# Replacements in an antibody Fv against a WYL domain-containing protein

An arginine on a helix of the target, a WYL domain-containing protein from a Verrucomicrobiota bacterium, meets both chains of the starting antibody Fv. All structures and effects described here come from computational prediction and assessment of the interface, not from measurement.

Target sequence: MKPNSPSFTFAPESHKRNVPMDHLRVELSASCFYLFSYHHMDVAKFESGDGKDTITISFLNRRVRISGTDLRDWAMALQTRTIESIKPVPTRYSALGSEGGAVEAIEIEDTSTQG

Starting Fv: VH: QVQLQESGPGLVAPSQSLSITCTVSGFSLTDYAVNWVRQPPGKGLEWLGMIFRKGGTQYNSALKSRLSISKDNSKSQVFLKMNSLHTDDTARYYCAREDYFAMWYWGQGTTVTVSS VL: DIVLTQSPASLSASVGETVTITCRASGNVRSYVAWYQQKQGKSPQLLVYYASRLADGVPSRFSGSGSGTQYSLKINSLQPDDFGSYYCQHTYTSVTFGGGTKLEIK

The predicted pose of the binder on its target:
């Protein structure tokens, strides 16, 4: 189980006996967030290059693109469905060393025009 | 109630070191970052640095070589140390808790005078 | 590092007037901007965070706006309690305060 980071929160382990979360909260701002059902997660793609990491997650007719630094271990945490929330943070958080995982931007795309 | 209180030496000679303690209550230092800010008499606010929840630090680039911030989570204390003091370091020194990437709760501040 | 240019440095106004204080950043700060009020001899108090969100307990006559490199604090219908100093701050790449604005009664 990974420790929390400035952008990523696990569900508290004391409240979960290794039970996966039902929903992932993706926070765009203090006043706007999405709740995505983990049941609807089709594919998650991790890419790394030029000092930037990207996670792209497909949820039915939405695509969530998360970019920042040090995101690899968080992308892998999607396997266990234990991430409670993701939010962007100021870039000064990318220098946190061992705390890891700083999201600079989140983009959500409606992919229903493809279907 | 969230409270922060700074405690420092008051008067310090030039070239010596400054140590200030921020004692917090009403929250855990494992949950919130704490920032240090100073204000010279009659002048504006100057950020000094911060310590993140998990112990990482960031400093004002102009002062980084002279600053050290640390904490003791079990004692609810954050420490500011500044070496090689100048008279220009005379200021009121504040600690503040960071929420939503802004400083929501401030201590009363402690005045430090650097003079011979 | 990103520099904040805050203007005006001082401002005189009467109770009931509306005033605007501006803050220009030398680079994009992505709305990670806060505004603080400081009364003589007191600690700063947060008014606005994330450019436009009011902190708890702040009266609705205060409002923040802006994006990118340009940000403003507006105070509608000034009250006697509103006189003091105001500071903008960015918290994006580092933490930097503006130079301050002293708001005085006319």
């Amino acid at each position: 189980m990974k420790p929390n980071s400035p952008s990523f929160t696990f569900a508290p382990e004391s409240h979960k006996r290794n039970v996966p979360m039902d929903h992932l909260r993706v926070e765009l701002s203090a006043s706007c967030f999405y709740l995505f059902s983990y049941h609807h997660m089709d594919v998650a793609k991790f890419e790394s290059g030029d000092g930037k990491d990207t996670i792209t997650i497909s949820f039915l007719n939405r695509r969530v693109r998360i970019s920042g630094t040090d995101l690899r271990d968080w992308a892998m945490a999607l396997q266990t469905r234990t991430i409670e929330s993701i939010k962007p943070v100021p870039t000064r958080y990318s220098a946190l060393g061992s705390e890891g995982g700083a999201v600079e931007a989140i983009e959500i795309e409606d992919t229903s025009t493809q279907g | 109630q969230v409270q922060l209180q700074e405690s420092g030496p008051g008067l310090v000679a030039p070239s010596q070191s400054l140590s200030i303690t921020c004692t917090v209550s009403g929250f855990s230092l494992t949950d919130y970052a704490v920032n240090w800010v100073r204000q010279p008499p009659g002048k504006g606010l100057e950020w000094l640095g911060m310590i993140f929840r998990k112990g990482g630090t960031q400093y004002n680039s102009a002062l980084k070589s002279r600053l050290s911030i640390s904490k003791d989570n079990s004692k609810s204390q954050v420490f500011l140390k500044m070496n090689s003091l100048h008279t220009d370091d005379t200021a009121r020194y504040y600690c503040a808790r960071e929420d939503y990437f802004a400083m929501w709760y401030w201590g009363q501040g402690t005045t430090v005078t650097v003079s011979s | 590092d990103i520099v904040l240019t805050q203007s005006p440095a001082s401002l005189s106004a009467s109770v009931g007037e509306t005033v605007t204080i501006t803050c220009r950043a030398s680079g994009n700060v992505r709305s990670y901007v806060a505004w603080y009020q400081q009364k003589q001899g007191k600690s700063p108090q947060l008014l606005v965070y994330y450019a436009s969100r009011l902190a708890d307990g702040v009266p609705s006559r205060f409002s923040g706006s802006g994006s990118g490199t340009q940000y403003s604090l507006k105070i509608n219908s000034l009250q006697p309690d509103d006189f003091g100093s105001y500071y903008c701050q960015h918290t994006y790449t580092s933490v930097t305060f503006g130079g301050g604005t002293k708001l005085e009664i006319k």

Fv residues are labelled heavy or light, and all others belong to the target. Numbering is sequential along each chain and follows no antibody scheme.

The arginine, Arg92, initially forms a salt bridge with heavy Glu98 and rests against heavy Gln58 and light Val95. Aromatic side chains of the Fv cover nearby Val89, Pro90, Tyr93 and Leu96. Each mutant is made from the running best and compared with it, beginning with the starting Fv.

## Light Y49L and S94W

Light Tyr49, in the framework, has no steady target contact, and light Ser94 in CDR-L3 only grazes Arg92. With leucine and tryptophan in their places, predicted binding is about the same, and the starting Fv is kept. Neither new side chain engages the target further, which may explain the neutral result, although light Tyr32 gains a hydrogen bond to the Val89 backbone.

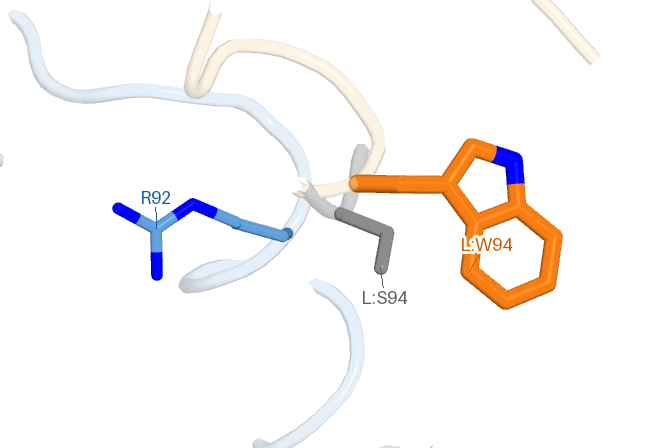
Light S94W beside Arg92, with the old side chain in gray, the new one in orange and the target in blue. The close-ups each come from a single predicted structure, whose polar contacts are dashed; some don't hold up in repeat predictions, and the text doesn't count them.

## Light S31D and Y32F

In CDR-L1, light Ser31 makes no lasting contact, while light Tyr32 lies against Val89 and Pro90. The mutant is predicted to bind more tightly and becomes the running best. Light Asp31 meets Ala30 and hydrogen-bonds to its backbone, and light Phe32 keeps the ring's contacts. A carboxylate is a good acceptor for a backbone amide, a plausible source of the gain, though this mutant does not separate the replacements.

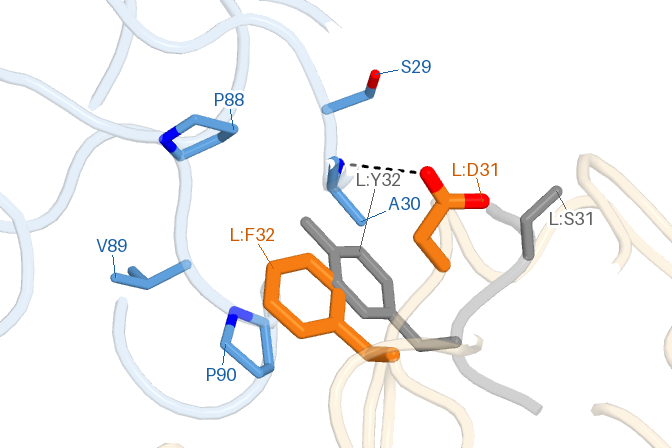
Light S31D and Y32F with Ser29, Ala30, Pro88, Val89 and Pro90.

## Light R53S and T93A

Light Arg53 in CDR-L2 brushes Glu27 and Ala30, and light Thr93 in CDR-L3 brushes Thr91 and Arg92. Shortening both leaves predicted binding essentially unchanged, and neither replacement is kept. Light Ser53 loses touch with the target and light Ala93 remains marginal, suggesting that the old side chains contribute little here.

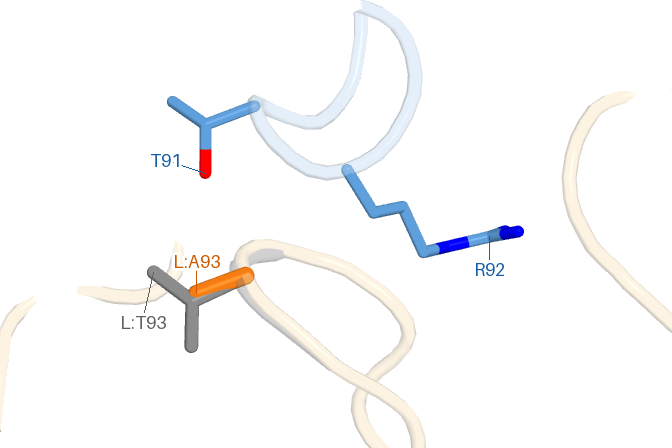
Light T93A beside Thr91 and Arg92.

## Heavy R53E and F101E

Heavy Arg53 in CDR-H2 forms a salt bridge with Glu99 and bonds to its backbone, while heavy Phe101 in CDR-H3 touches Val89. With glutamate at both positions, the mutant is predicted to bind about as well, and the running best stands. Heavy Glu53 retains only glancing contacts, but heavy Glu101 pairs with Lys87. The new salt bridge may offset the lost one.

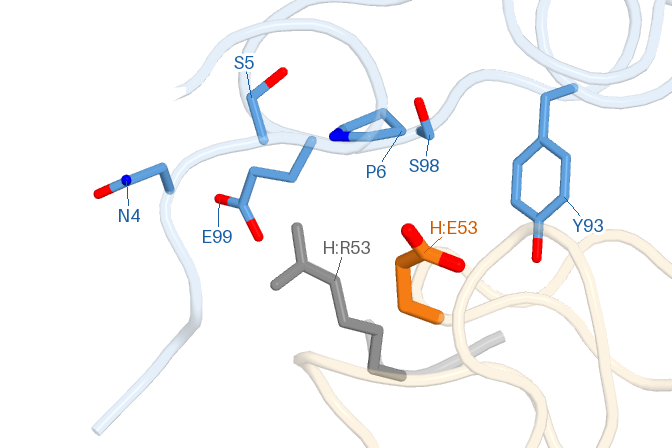
Heavy R53E with Pro6, Tyr93, Ser98 and Glu99.

## Light Y50F and R53N

In CDR-L2, light Tyr50 covers Ser29 and Ala30, and light Arg53 skims Glu27 and Ala30. Replacing them is predicted to impair binding, so the pair is dropped. Light Phe50 covers the same residues, and light Asn53 has no steady contact. The contacts do not clearly explain the decline, which could reflect loss of the hydroxyl or of a positive charge near Glu27.

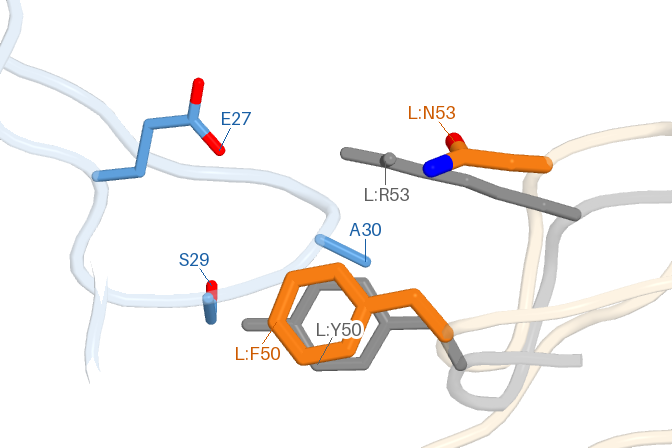
Light Y50F and R53N with Glu27, Ser29 and Ala30.

## Heavy Q58L and light Y92D

Heavy Gln58 in CDR-H2 flanks Arg92. Light Tyr92 in CDR-L3 rests on Pro90 and Thr91, its backbone bonded to those of Thr91 and Arg92. The replacements are predicted to improve binding, and both are carried forward.

Light Asp92 keeps the backbone pairing and trades ring contacts for hydrogen bonds to the side chain and backbone of Thr91. Heavy Leu58 still flanks Arg92, now joined by heavy Met50, and light Arg30 bonds to the Val89 backbone. Both a polar partner for Thr91 and a nonpolar wall along the arginine's aliphatic stem may help.

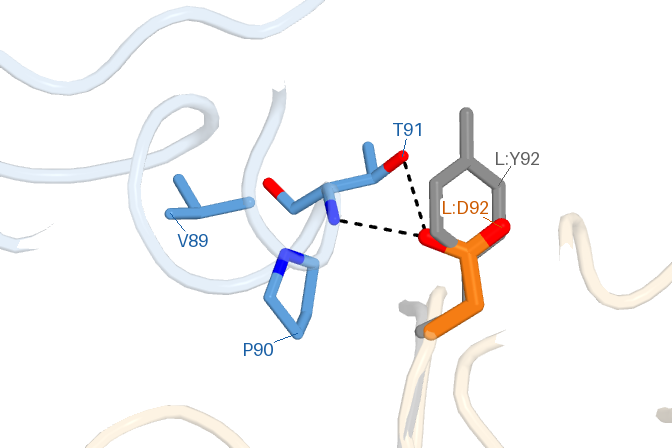
Light Y92D with Val89, Pro90 and Thr91.

## Light S52N and V95I

Light Ser52 in CDR-L2 just reaches Ala30, and light Val95 in CDR-L3 sits against Arg92. This mutant is predicted to bind better and takes over as the running best. Light Asn52 only skims Ala30 and Ser31, but neighbouring light Arg53 gains a hydrogen bond to the Ala30 backbone. Light Ile95 stays against Arg92, where its extra carbon may give a closer fit. Either effect could account for the gain.

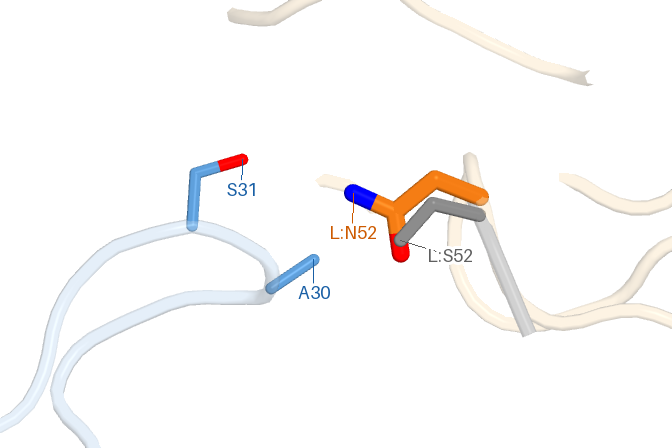
Light S52N beside target Ala30 and Ser31.

## Heavy E98I and light R53L

Heavy Glu98 in CDR-H3 makes the salt bridge to Arg92 and a hydrogen bond to Tyr93, while light Arg53 bonds to the Ala30 backbone. With nonpolar residues at both positions, the mutant is predicted to bind far more weakly and is discarded. All those bonds disappear, and heavy Ile98 hardly reaches Arg92. Leaving an enclosed arginine without its countercharge is probably costly, though the light replacement may contribute.

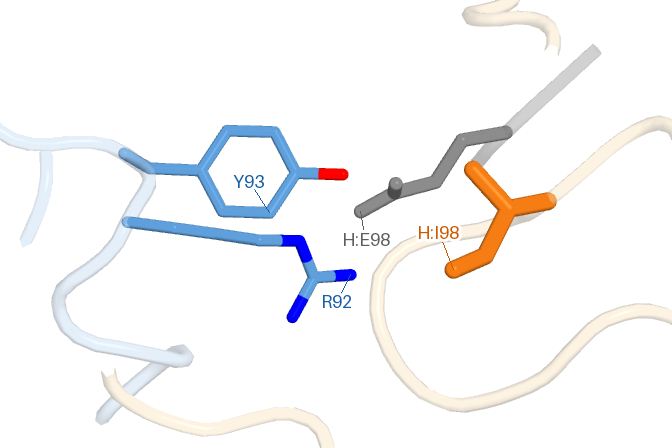
Heavy E98I with Arg92 and Tyr93.

## Heavy F101Q and light R30S

Heavy Phe101 now lies against Lys87 and Pro90. Light Arg30 in CDR-L1 hydrogen-bonds to Thr91 and to the backbones of Val89 and Glu104. The replacements are predicted to impair binding greatly and are not kept. Heavy Gln101 still meets Pro90, but light Ser30 has no steady contact, and heavy Tyr100 loses its hold on Arg92 and Tyr93. Since an earlier mutant tolerates glutamate at heavy 101, losing the long arginine's bonds seems the likelier cause.

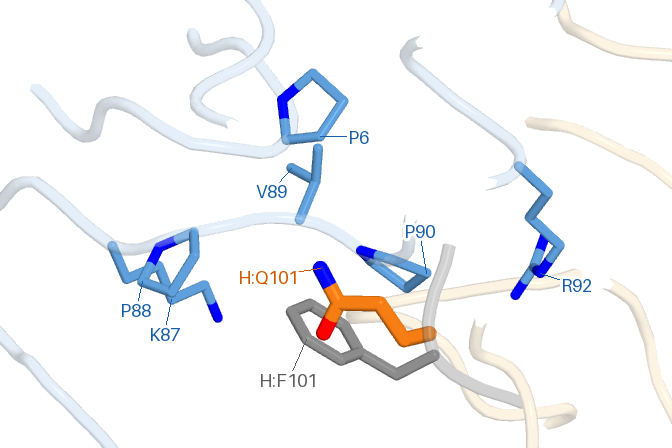
Heavy F101Q with Pro6, Lys87, Val89, Pro90 and Arg92.

## Light D31S and I95V

Light Asp31 bonds to the Ala30 backbone, and light Ile95 flanks Arg92. With both returned to their starting residues, the mutant is predicted to bind worse, and the running best is retained. Light Ser31 only grazes Ser29 and Ala30, while light Val95 still meets Arg92 and heavy Phe52 no longer does. The lost hydrogen bond and a looser fit around Arg92 are both plausible causes.

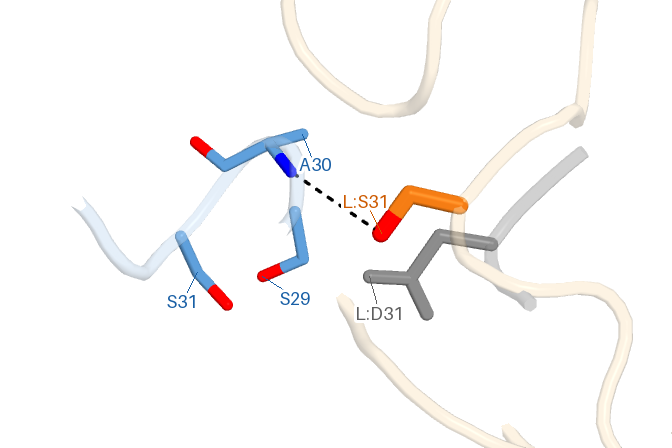
Light D31S with target Ser29, Ala30 and Ser31.

## Heavy F52Y and Y100N

Heavy Phe52 in CDR-H2 touches Arg92, Tyr93, Leu96 and Glu99. Heavy Tyr100 in CDR-H3 touches Pro6 and Tyr93 and bonds through its backbone to Arg92. Predicted binding is about level after their replacement, and the pair is not adopted. Heavy Asn100 disengages, while heavy Tyr52 keeps Tyr93 and Leu96 and bonds to the Arg92 backbone. That bond, and a new contact between heavy Phe101 and Tyr93, may compensate.

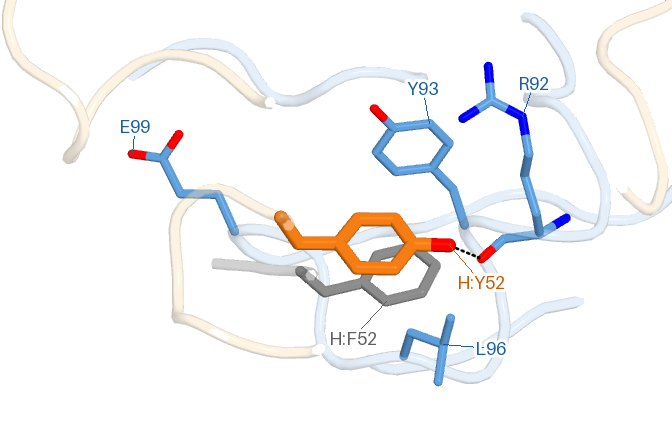
Heavy F52Y with Arg92, Tyr93, Leu96 and Glu99.

## Heavy Y100L and light D92S

Heavy Tyr100 contacts Pro6, Arg92 and Tyr93, and the light Asp92 side chain bonds to Thr91. The mutant is predicted to bind more weakly and is set aside. Heavy Leu100 merely brushes Lys87, and light Ser92 keeps only the backbone pairing. Because the preceding mutant tolerates losing heavy Tyr100, the missing bonds to Thr91 are the more likely reason.

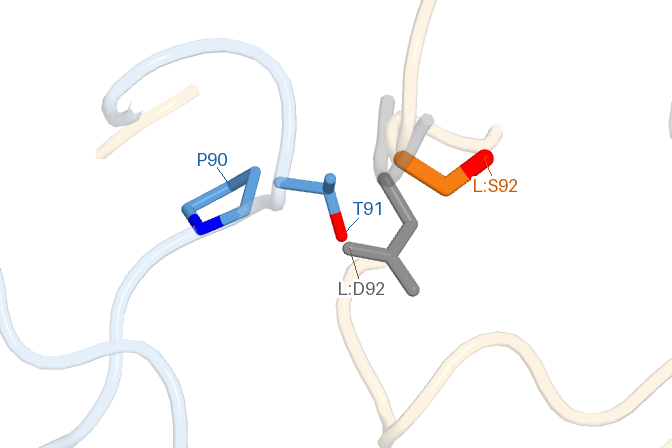
Light D92S beside Pro90 and Thr91.

## Light D31A and Y50F

Light Asp31 bonds to the Ala30 backbone, and light Tyr50 covers Ser29 and Ala30. With alanine and phenylalanine there, the mutant is predicted to bind much worse and is rejected. Light Ala31 makes no steady contact, light Phe50 keeps its neighbours, and several heavy chain contacts shift. Each position also features in an earlier decline, suggesting that this patch favors polar groups, although neither replacement is tested alone.

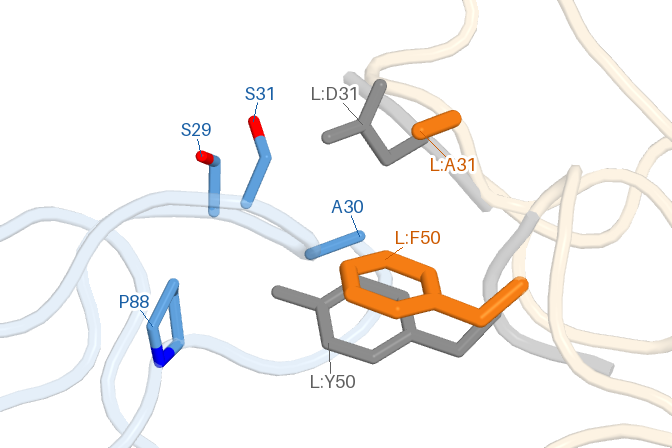
Light D31A and Y50F with target Ser29, Ala30, Ser31 and Pro88.

## Light D31N and D92Y

Light Asp31 and light Asp92 hydrogen-bond to Ala30 and Thr91, respectively. Exchanging them for asparagine and the original tyrosine is predicted to impair binding severely, so both aspartates stay. Light Tyr92 again rests on Pro90 and Thr91 but lacks the carboxylate's bonds, and heavy Met50 and heavy Phe52 lose contact with Arg92. Light Asn31 loses Ala30 despite its similar size, hinting that the charged acceptor matters there.

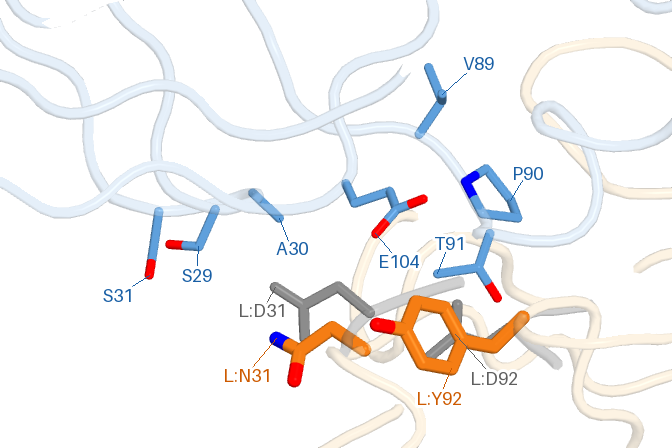
Light D31N and D92Y with Ser29, Ala30, Pro90 and Thr91.

## Heavy F52P and K54N

In CDR-H2, heavy Phe52 spans Arg92, Tyr93, Leu96 and Glu99, while heavy Lys54 grazes Ser98 and Glu99. The mutant is predicted to bind comparably, leaving the running best in place. Heavy Pro52 retains only Leu96, but heavy Asn54 bonds to that residue's backbone, and heavy Met50 reaches Tyr93 and Leu96. These neighbours may make up for the missing ring.

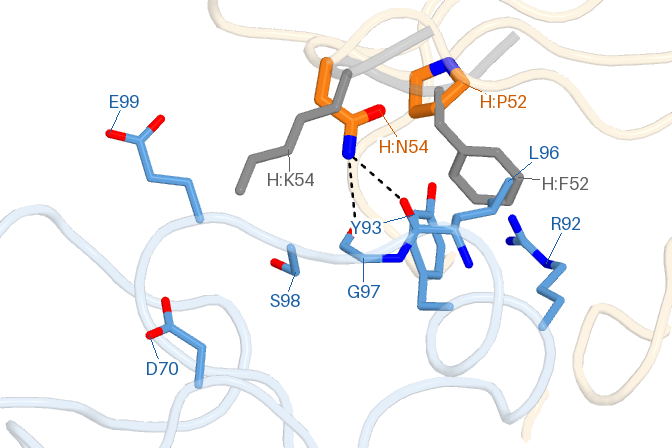
Heavy F52P and K54N with Arg92, Tyr93, Leu96, Ser98 and Glu99.

## Heavy F52V and K54V

Valine now replaces both heavy Phe52, which lies across the target's helical residues, and heavy Lys54, at the fringe by Ser98 and Glu99. Predicted binding shows no clear change, and neither valine is kept. Heavy Val52 touches Tyr93 and Leu96, heavy Val54 touches Gly97, and heavy Met50 reaches Leu96. Smaller nonpolar side chains appear sufficient on this surface.

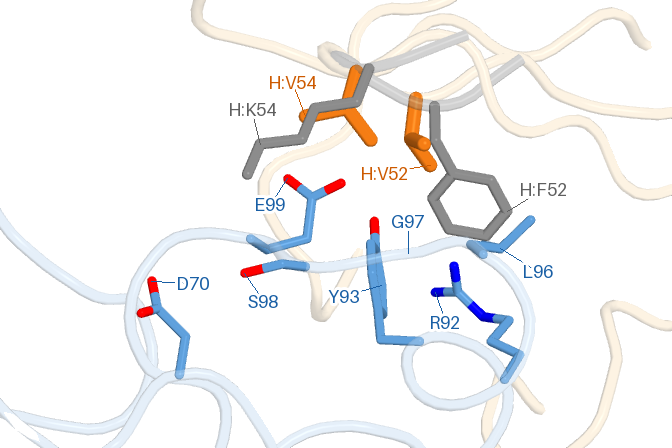
Heavy F52V and K54V with Arg92, Tyr93, Leu96, Gly97 and Glu99.

## Light F32L and Y50D

Light Phe32 lies along Pro88, Val89 and Pro90, and light Tyr50 along Ser29 and Ala30. Without these rings, the mutant is predicted to bind far more weakly and is dropped. Light Leu32 reaches only Pro90, and light Asp50 only Ala30. Reduced coverage is a likely cause, and an added negative charge near light Asp31 may also be unfavorable.

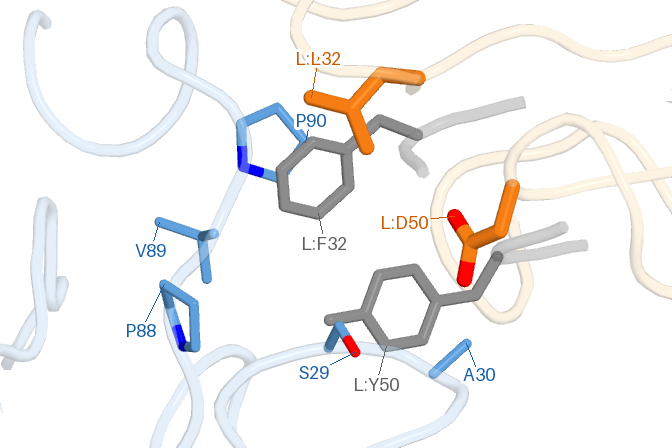
Light F32L and Y50D with Ser29, Ala30, Pro88, Val89 and Pro90.

## Heavy R53H and Y100L

Heavy Arg53 pairs with Glu99, and heavy Tyr100 contacts Pro6, Arg92 and Tyr93. The mutant is predicted to bind about as tightly as the running best, which is retained. Neither new residue holds a steady contact, but heavy Phe101 takes up Pro6 and Tyr93. That ring may stand in for the tyrosine, and the Glu99 salt bridge appears dispensable.

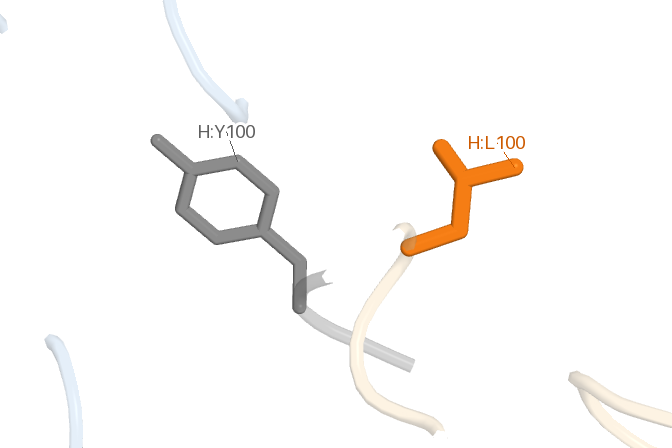
Heavy Y100L, with the old binder laid onto the new pose and no target residue close enough to draw.

## The final design

The best design overall is the one reached with light S52N and V95I, which also carries heavy Q58L and light S31D, Y32F and Y92D. It is predicted to bind far better than the starting Fv, with moderate confidence in the modelled interface.

Final Fv: VH: QVQLQESGPGLVAPSQSLSITCTVSGFSLTDYAVNWVRQPPGKGLEWLGMIFRKGGTLYNSALKSRLSISKDNSKSQVFLKMNSLHTDDTARYYCAREDYFAMWYWGQGTTVTVSS VL: DIVLTQSPASLSASVGETVTITCRASGNVRDFVAWYQQKQGKSPQLLVYYANRLADGVPSRFSGSGSGTQYSLKINSLQPDDFGSYYCQHTDTSITFGGGTKLEIK

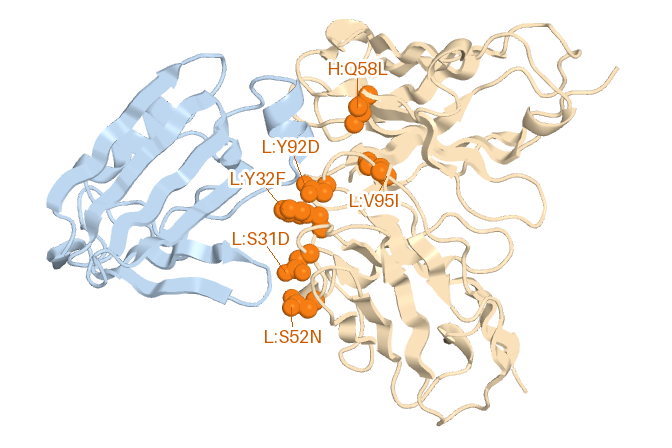
The final complex, with the target in pale blue, the Fv in pale orange and side chains that differ from the start as orange spheres.

## What the target wants from a binder

The predictions favor an Fv that meets Arg92 with a carboxylate at heavy 98 and flanks it with nonpolar side chains, such as heavy Leu58 and light Ile95. Along Pro88 to Thr91, they favor an aromatic ring at light 32, a long hydrogen-bond donor such as light Arg30, and aspartate at light 92. At Ser29 and Ala30, they favor light Asp31 together with light Tyr50. These preferences are inferred from paired replacements, so each position's share is uncertain.

Heavy positions 52, 53, 54 and 100 accept varied side chains with little predicted change, even where the original makes extensive contact. The predictions disfavor designs that remove the countercharge to Arg92, shorten light Arg30, give up either of the introduced aspartates, or strip the rings from light 32 and 50 together.